Substitutions in a minibinder against a bacterial winged helix-turn-helix domain

The surface covered by the binder was a helical face of a bacterial winged helix-turn-helix domain-containing protein. It comprised two stretches of the target: one rich in arginine and lysine interspersed with small aliphatic residues, and one presenting leucine, alanine, threonine and tyrosine between further basic side chains. The binder was a helical protein of 89 residues. All structures and outcomes described here were computational predictions, and none was tested experimentally.

Target sequence: MNDQKNDKDAMKALRQKRKAAIDRARKAIKAQNKDIKAIRQAIMEEGGRTIPEIAETTGVPASRVLLYVATLKKYGMAAEGAKDGDFFRYELAEA

Starting binder sequence: DDDDDEETAKMYLSFFLHLASSPAIRKIFLKVKEEAKDILKIALNNLEIFVEDDDDLELLDELWDMLEEENPDFDKIFDLIEKLAKKVI

Folding the sequences together gives this model.
Amino acid sequence: MNDQKNDKDAMKALRQKRKAAIDRARKAIKAQNKDIKAIRQAIMEEGGRTIPEIAETTGVPASRVLLYVATLKKYGMAAEGAKDGDFFRYELAEA
Amino acid sequence: DDDDDEETAKMYLSFFLHLASSPAIRKIFLKVKEEAKDILKIALNNLEIFVEDDDDLELLDELWDMLEEENPDFDKIFDLIEKLAKKVI
């Protein structure tokens, strides 16, 4: 017994599951972009900011701030500035 | 917009591969359970939009399930994400 309709329905359900997963991922990436943009705005301040200061200003958890700042530094978009106690101040790098 | 999302996702995945080359830095990011989960979920979301192969999609589903376990094996999850990221970058 050939159930081409059942096969078509199964393929449709799989496509909808995949679409939902991609939609969820894109929403998460957009939230990531928002956090990165807020971090970049926070380090525009004269003299830059430390990781704890960036976390306080943006509301982004400090561990995530560290991840994103390290990523920005790797790509030349942020730089270590003056040391403030045990913490570096981070500032935007010239692009 | 969607182009910015893809560029951001590739930038993070490239940084994730850089983390894989430094065991000391990797250990710092995986040290605390809830922070490790957050970081690995970020990596999975960035990876999701690039994976097309059916076997790799099954692995992605498996990785999401592994992260929801009571005591995830973060090193194994990290290694599997690295493997997938290398295929799409």

Each candidate was made from, and compared with, the template, meaning the best design up to that point. All substitutions were in the binder.

The interface of Y12K+F15W+D38E was predicted to be far worse than that of the starting template. In the template, binder Y12 lay against target L67, F15 against target L67, A70, T71 and K74, and D38 formed a salt bridge with target R64. The candidate could not be docked reliably, so its contacts were unknown. A new positive charge and a bulkier ring may have suited this largely nonpolar patch poorly.

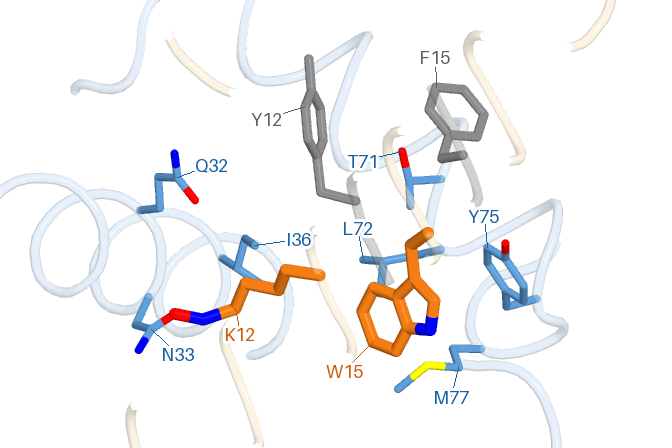
Binder F15W and Y12K near target Q32, N33, I36, T71 and Y75, with old side chains in gray, new ones in orange and target residues in blue. These views use one predicted model apiece and draw its polar contacts as dashes; the text follows the consensus of the predictions, so the two can differ.

D5W+Y12W+F29L was computed to be unfavorable. Binder W5 still packed on target I29 and K30 and reached N33, but could not form the aspartate's salt bridge with K30; the bridge from binder D2 to that lysine also disappeared. Binder W12 added target Y68 to its L67 contact, whereas L29 lost the phenylalanine's hold on target L66 and L67. The added aromatic surface apparently did not offset these losses.

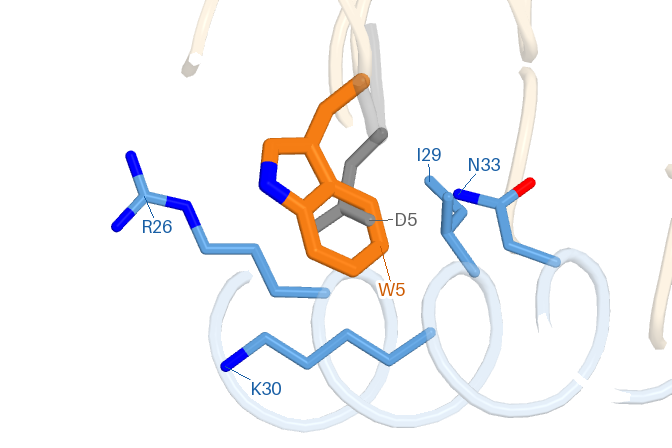
Binder D5W beside target R26, I29, K30 and N33.

Our model suggested that D1V+K10I+N45R hindered recognition of the target. Binder positions 1 and 10 made marginal contact at most, before or after. Binder R45 retained the asparagine's packing on target A25 and A28 but brought a positive charge close to target R24, and binder E48 lost its packing on target A21 and A25. Repulsion between the arginines was a plausible cause, although it was not isolated.

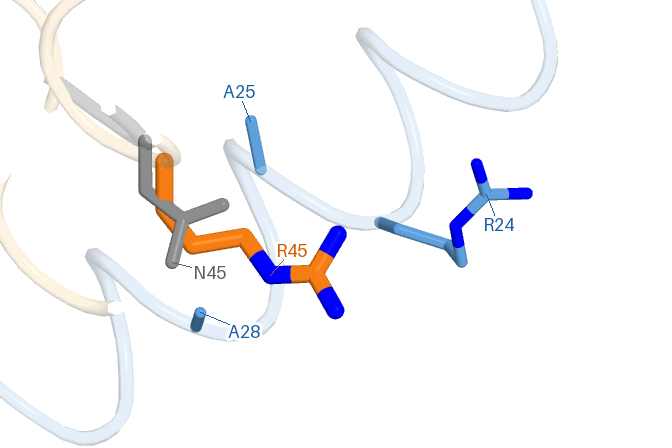
Binder N45R with target R24, A25 and A28.

A9E+I42L likely gave a much poorer interface than the template, and no dependable pose was found. Binder A9 had grazed target I29, and I42 had packed against target R64. Glutamate may have been too large and polar beside an isoleucine, or the different branching of leucine may have disturbed the fit, but the contacts could not distinguish these possibilities.

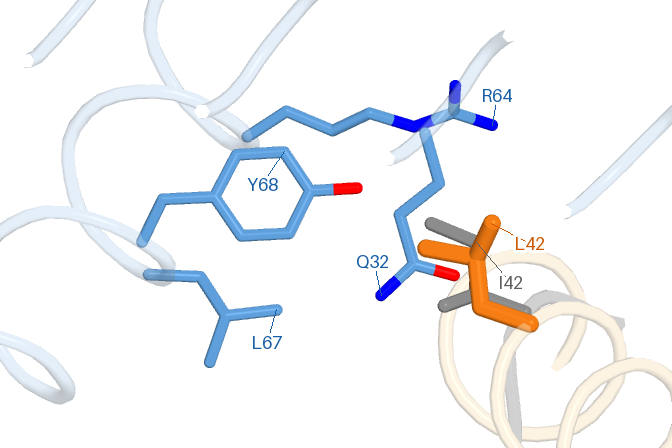
Binder I42L among target Q32, R64, L67 and Y68.

E6D+F15M was predicted to be favorable and became the template. Binder D6 preserved the salt bridge with target R26, and M15 covered the same target residues as the phenylalanine: L67, A70, T71 and K74. Elsewhere, binder Y12 gained packing on target Y68, L19 on target L67, and F29 on target S63, while the bridge from binder D2 to target K30 and the hydrogen bond from binder S14 to target Y75 were lost. Flexible methionine may have let its neighbors settle closer, though the two substitutions were not assessed separately.

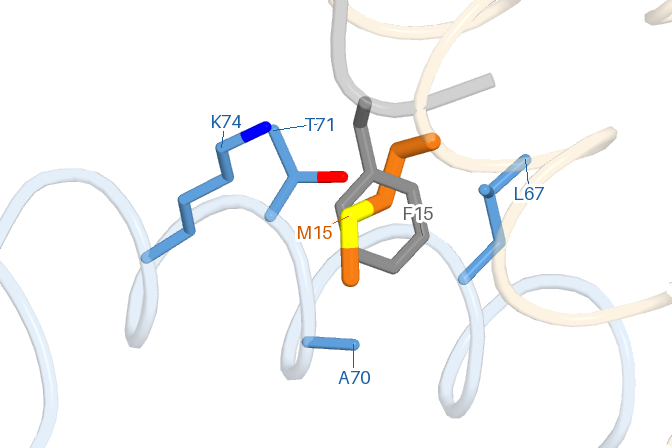
Binder F15M against target L67, A70, T71 and K74.

Our model suggested that Y12N+A20M+S22E enhanced recognition, and all three were carried forward into a new template. Binder Y12 had by then been packing on target Q32, I36, Y68 and T71. The smaller N12 retained Y68 and donated or accepted a hydrogen bond at T71, exchanging broad packing for a specific polar interaction. Binder positions 20 and 22 had no stable target contact in either design. The asparagine thus offered the most direct explanation, but indirect effects of the other two remained possible.

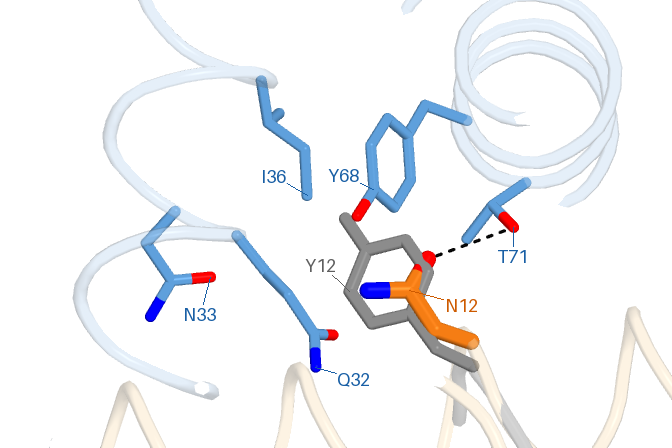
Binder Y12N with target Q32, N33, I36, Y68 and T71.

The predicted interface of S14I+L19V+I49V fell far below that of the template. Binder I14 only brushed target Y75, where the serine had made no stable contact. Binder V19 added target T71 and K74 to the leucine's L67 and A70, whereas V49 kept target R26 and I29 but no longer reached I22. Binder D5, M11 and N12 also lost packing on target I29, Y75 and Y68, respectively. The first binder helix appeared to have shifted, and its new contacts evidently did not compensate.

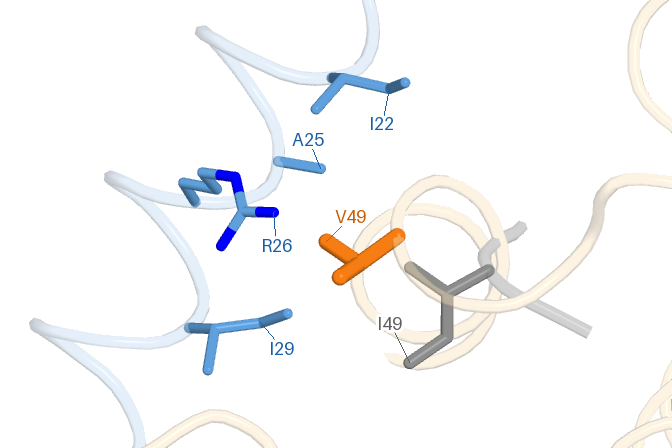
Binder I49V facing target I22, A25, R26 and I29.

L13A+S14I+L19V was computed to be strongly unfavorable. Binder A13 came marginally into contact with target I29, I14 made no lasting contact, and V19 gave up target L67 while keeping A70 and gaining T71 and K74. Binder D5 left target I29, K30 and N33 and paired with target K37 instead, while binder D6 took up K30. This change of partners suggested that the helix had slid along the target.

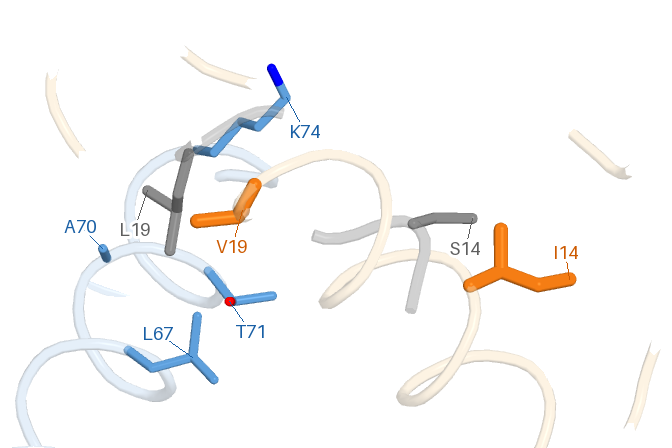
Binder L19V and S14I near target L67, A70, T71 and K74, with the old binder laid onto the new pose.

Our model suggested that L19V+M66E greatly hindered recognition. Binder position 66 made no stable target contact with either side chain. Binder V19 touched only target A70, and both it and M15 lost target L67; binder N12 lost its interactions with target Y68 and T71. Valine is shorter than leucine and less favorable in a helix, which could have loosened this cluster, although M66E might also have affected the binder's fold.

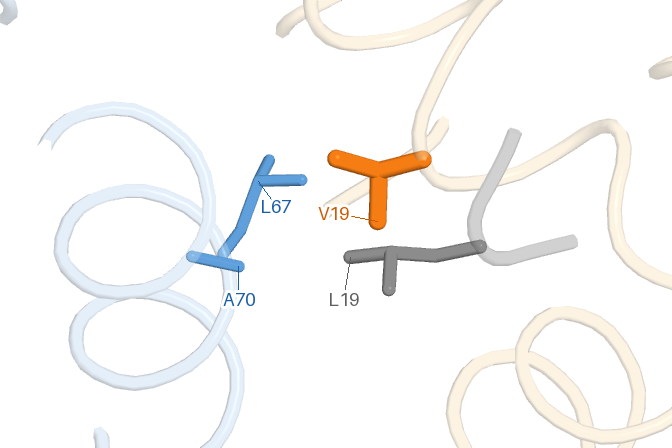
Binder L19V beside target L67 and A70.

S14I+L19V+I25V likely formed a far weaker interface than the template. Binder position 25 stayed clear of the target, and I14 scarcely met target Y75. Binder V19 moved from target L67 and A70 to T71 and K74, while binder D5 lost target I29 and N33, and M11 lost target Y75. The pattern again pointed to a displaced first helix.

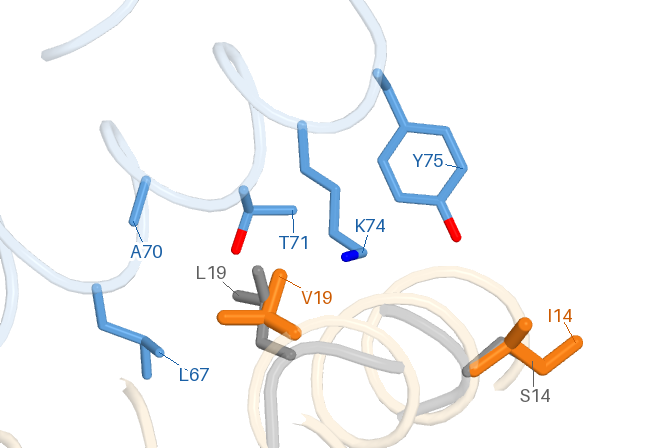
Binder L19V and S14I near target L67, A70, T71, K74 and Y75, with the old binder laid onto the new pose.

L19V+E48T was predicted to be highly unfavorable. Binder V19 had no persistent target contact, M15 lost target L67, and N12 lost its hydrogen bond to target T71. Binder T48 still packed on target A21 and A25 but lacked the glutamate's salt bridge and backbone hydrogen bond with target R18. L19V had now accompanied a large decline with several different partners, which implicated it, although it was never examined alone.

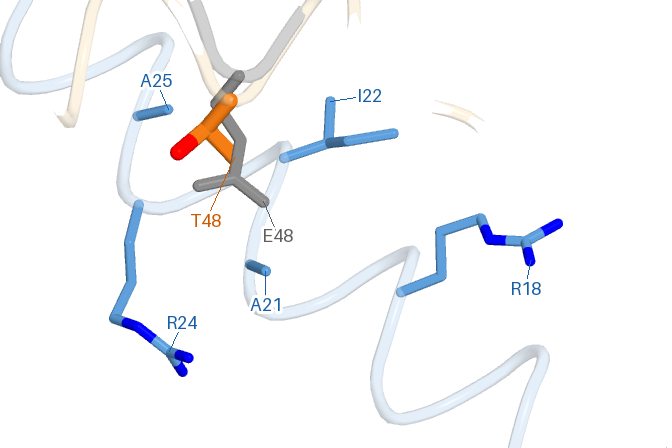
Binder E48T with target R18, A21, I22, R24 and A25.

Our model suggested that I39V+I49H+L57R severely impaired recognition, and it gave no trustworthy placement. In the template, binder I39 packed on target L67, I49 on target I22, R26 and I29, and L57 on target R18. The substitutions shortened the first side chain, made the second polar and put a positive charge where the third had met an arginine. Any of these could have contributed.

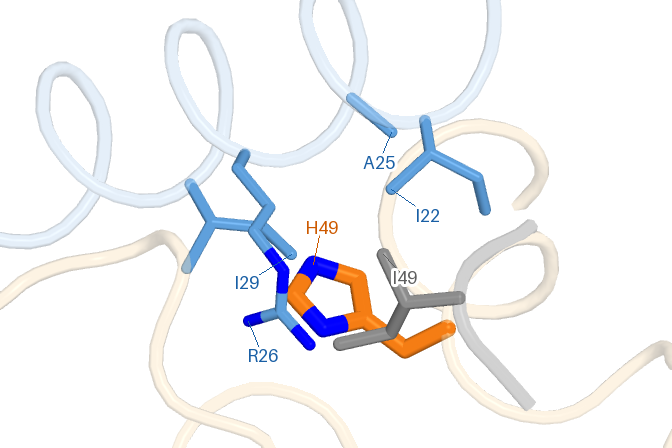
Binder I49H near target I22, A25, R26 and I29, with the variant laid onto the template's pose.

The interface of F29I+E35K+F50L was expected to be far inferior to the template's, and its binding mode was unresolved. Binder F29 had packed on target S63 and L66, E35 had lightly touched target S63, and F50 had made no stable target contact. Removing the ring at position 29 may have cost packing, and reversing the charge at position 35 may have been poorly tolerated by so basic a target.

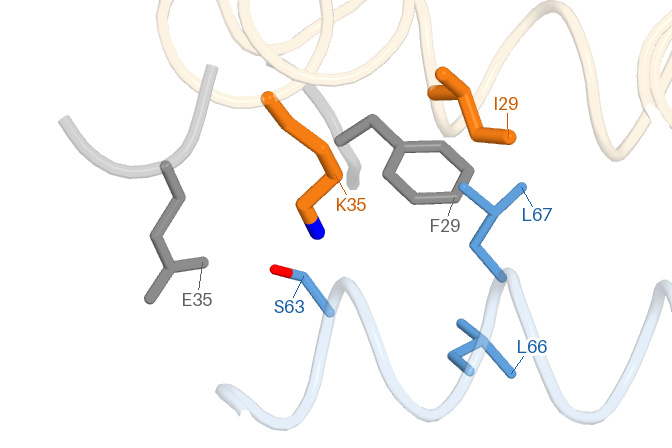
Binder F29I and E35K beside target S63, L66 and L67.

F16L+E35N was computed to be markedly unfavorable. Locally, both positions gained contact: binder L16 packed on target L67, which the phenylalanine had only skimmed, and N35 packed on and hydrogen-bonded to target S63. However, binder D5, M11 and N12 lost packing on target I29, Y75 and Y68, respectively. The local contacts did not explain the decline, and repositioning of the first helix may have mattered more.

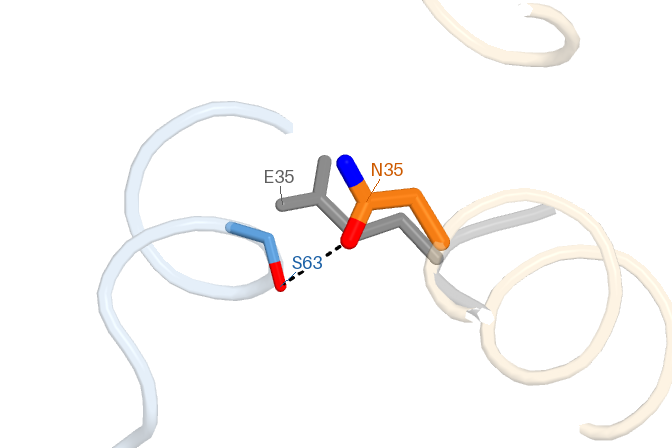
Binder E35N at target S63, with the old binder laid onto the new pose.

Our model suggested that F16M+N46T hindered recognition. Binder M16 packed on target L67, but T46 lost the asparagine's hydrogen bond to target Q32 and made only slight contact with target I29. Binder D5 also lost its packing on target I29 and its salt bridge with K30. Threonine may have been too short to replace the amide, and closer contact at position 16 again came without an overall gain.

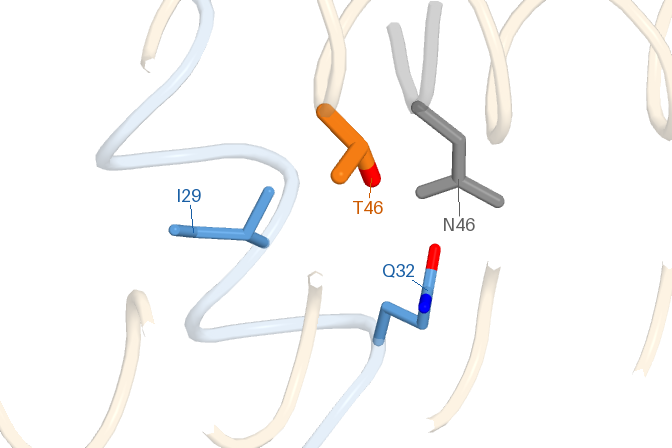
Binder N46T with target I29 and Q32.

N12F+S14V+E48Q likely had a poorer interface than the template. Binder F12 packed broadly on target Q32, I36, Y68 and T71, as tyrosine once had, but could not hydrogen-bond to T71. Binder V14 grazed target K74 and Y75. Binder Q48 kept its packing on target A21 and A25 while losing both interactions with target R18, and binder V51 lost its backbone hydrogen bond to that arginine. A new bridge from binder D54 to target R18 apparently did not make up the difference.

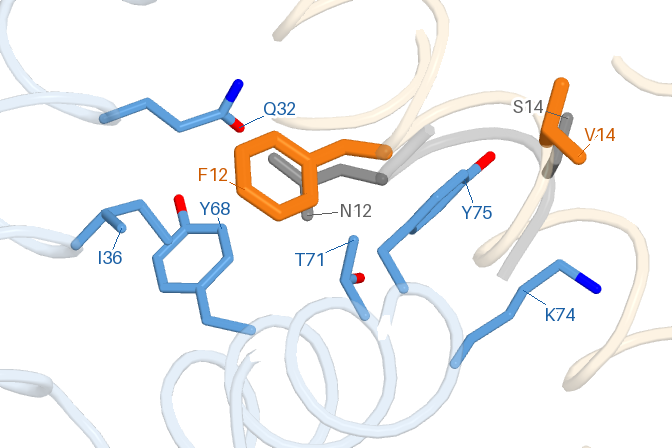
Binder N12F and S14V with target Q32, I36, Y68, T71, K74 and Y75.

The best design overall carried E6D+Y12N+F15M+A20M+S22E. Its interface was modelled with confidence and was predicted to be far better than that of the starting binder.

Final binder sequence: DDDDDDETAKMNLSMFLHLMSEPAIRKIFLKVKEEAKDILKIALNNLEIFVEDDDDLELLDELWDMLEEENPDFDKIFDLIEKLAKKVI

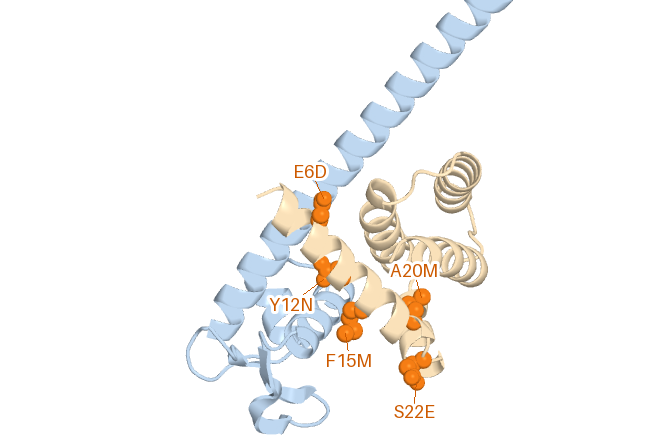
The final complex, with the target in pale blue, the binder in pale orange and side chains that differ from the start as orange spheres.

Taken together, the predictions favored a nonpolar center flanked by acidic residues. Binder M15, L19 and I39 converged on target L67, with M11 against target T71 and Y75, F29 against target S63 and L66, and I42 against target Q32 and R64. Binder A9 and I49 covered target I29. Carboxylates at binder positions 5, 6, 38 and 48 paired with target K30, R26, R64 and R18, respectively, and R18 was further held by binder L57 and the backbone of V51. Asparagines at binder positions 12 and 46 supplied hydrogen bonds to target T71 and Q32.

Because every substitution was made in combination, individual preferences remained inferences. The predictions favored flexible methionine at binder position 15, a small amide rather than a ring at 12, and retention of L19, I49, F16 and F29. They argued against shortening these hydrophobic side chains, neutralizing E48 or D5, and adding positive charge near the target's arginines. Extra local contacts were generally of little value when the first binder helix lost its established ones.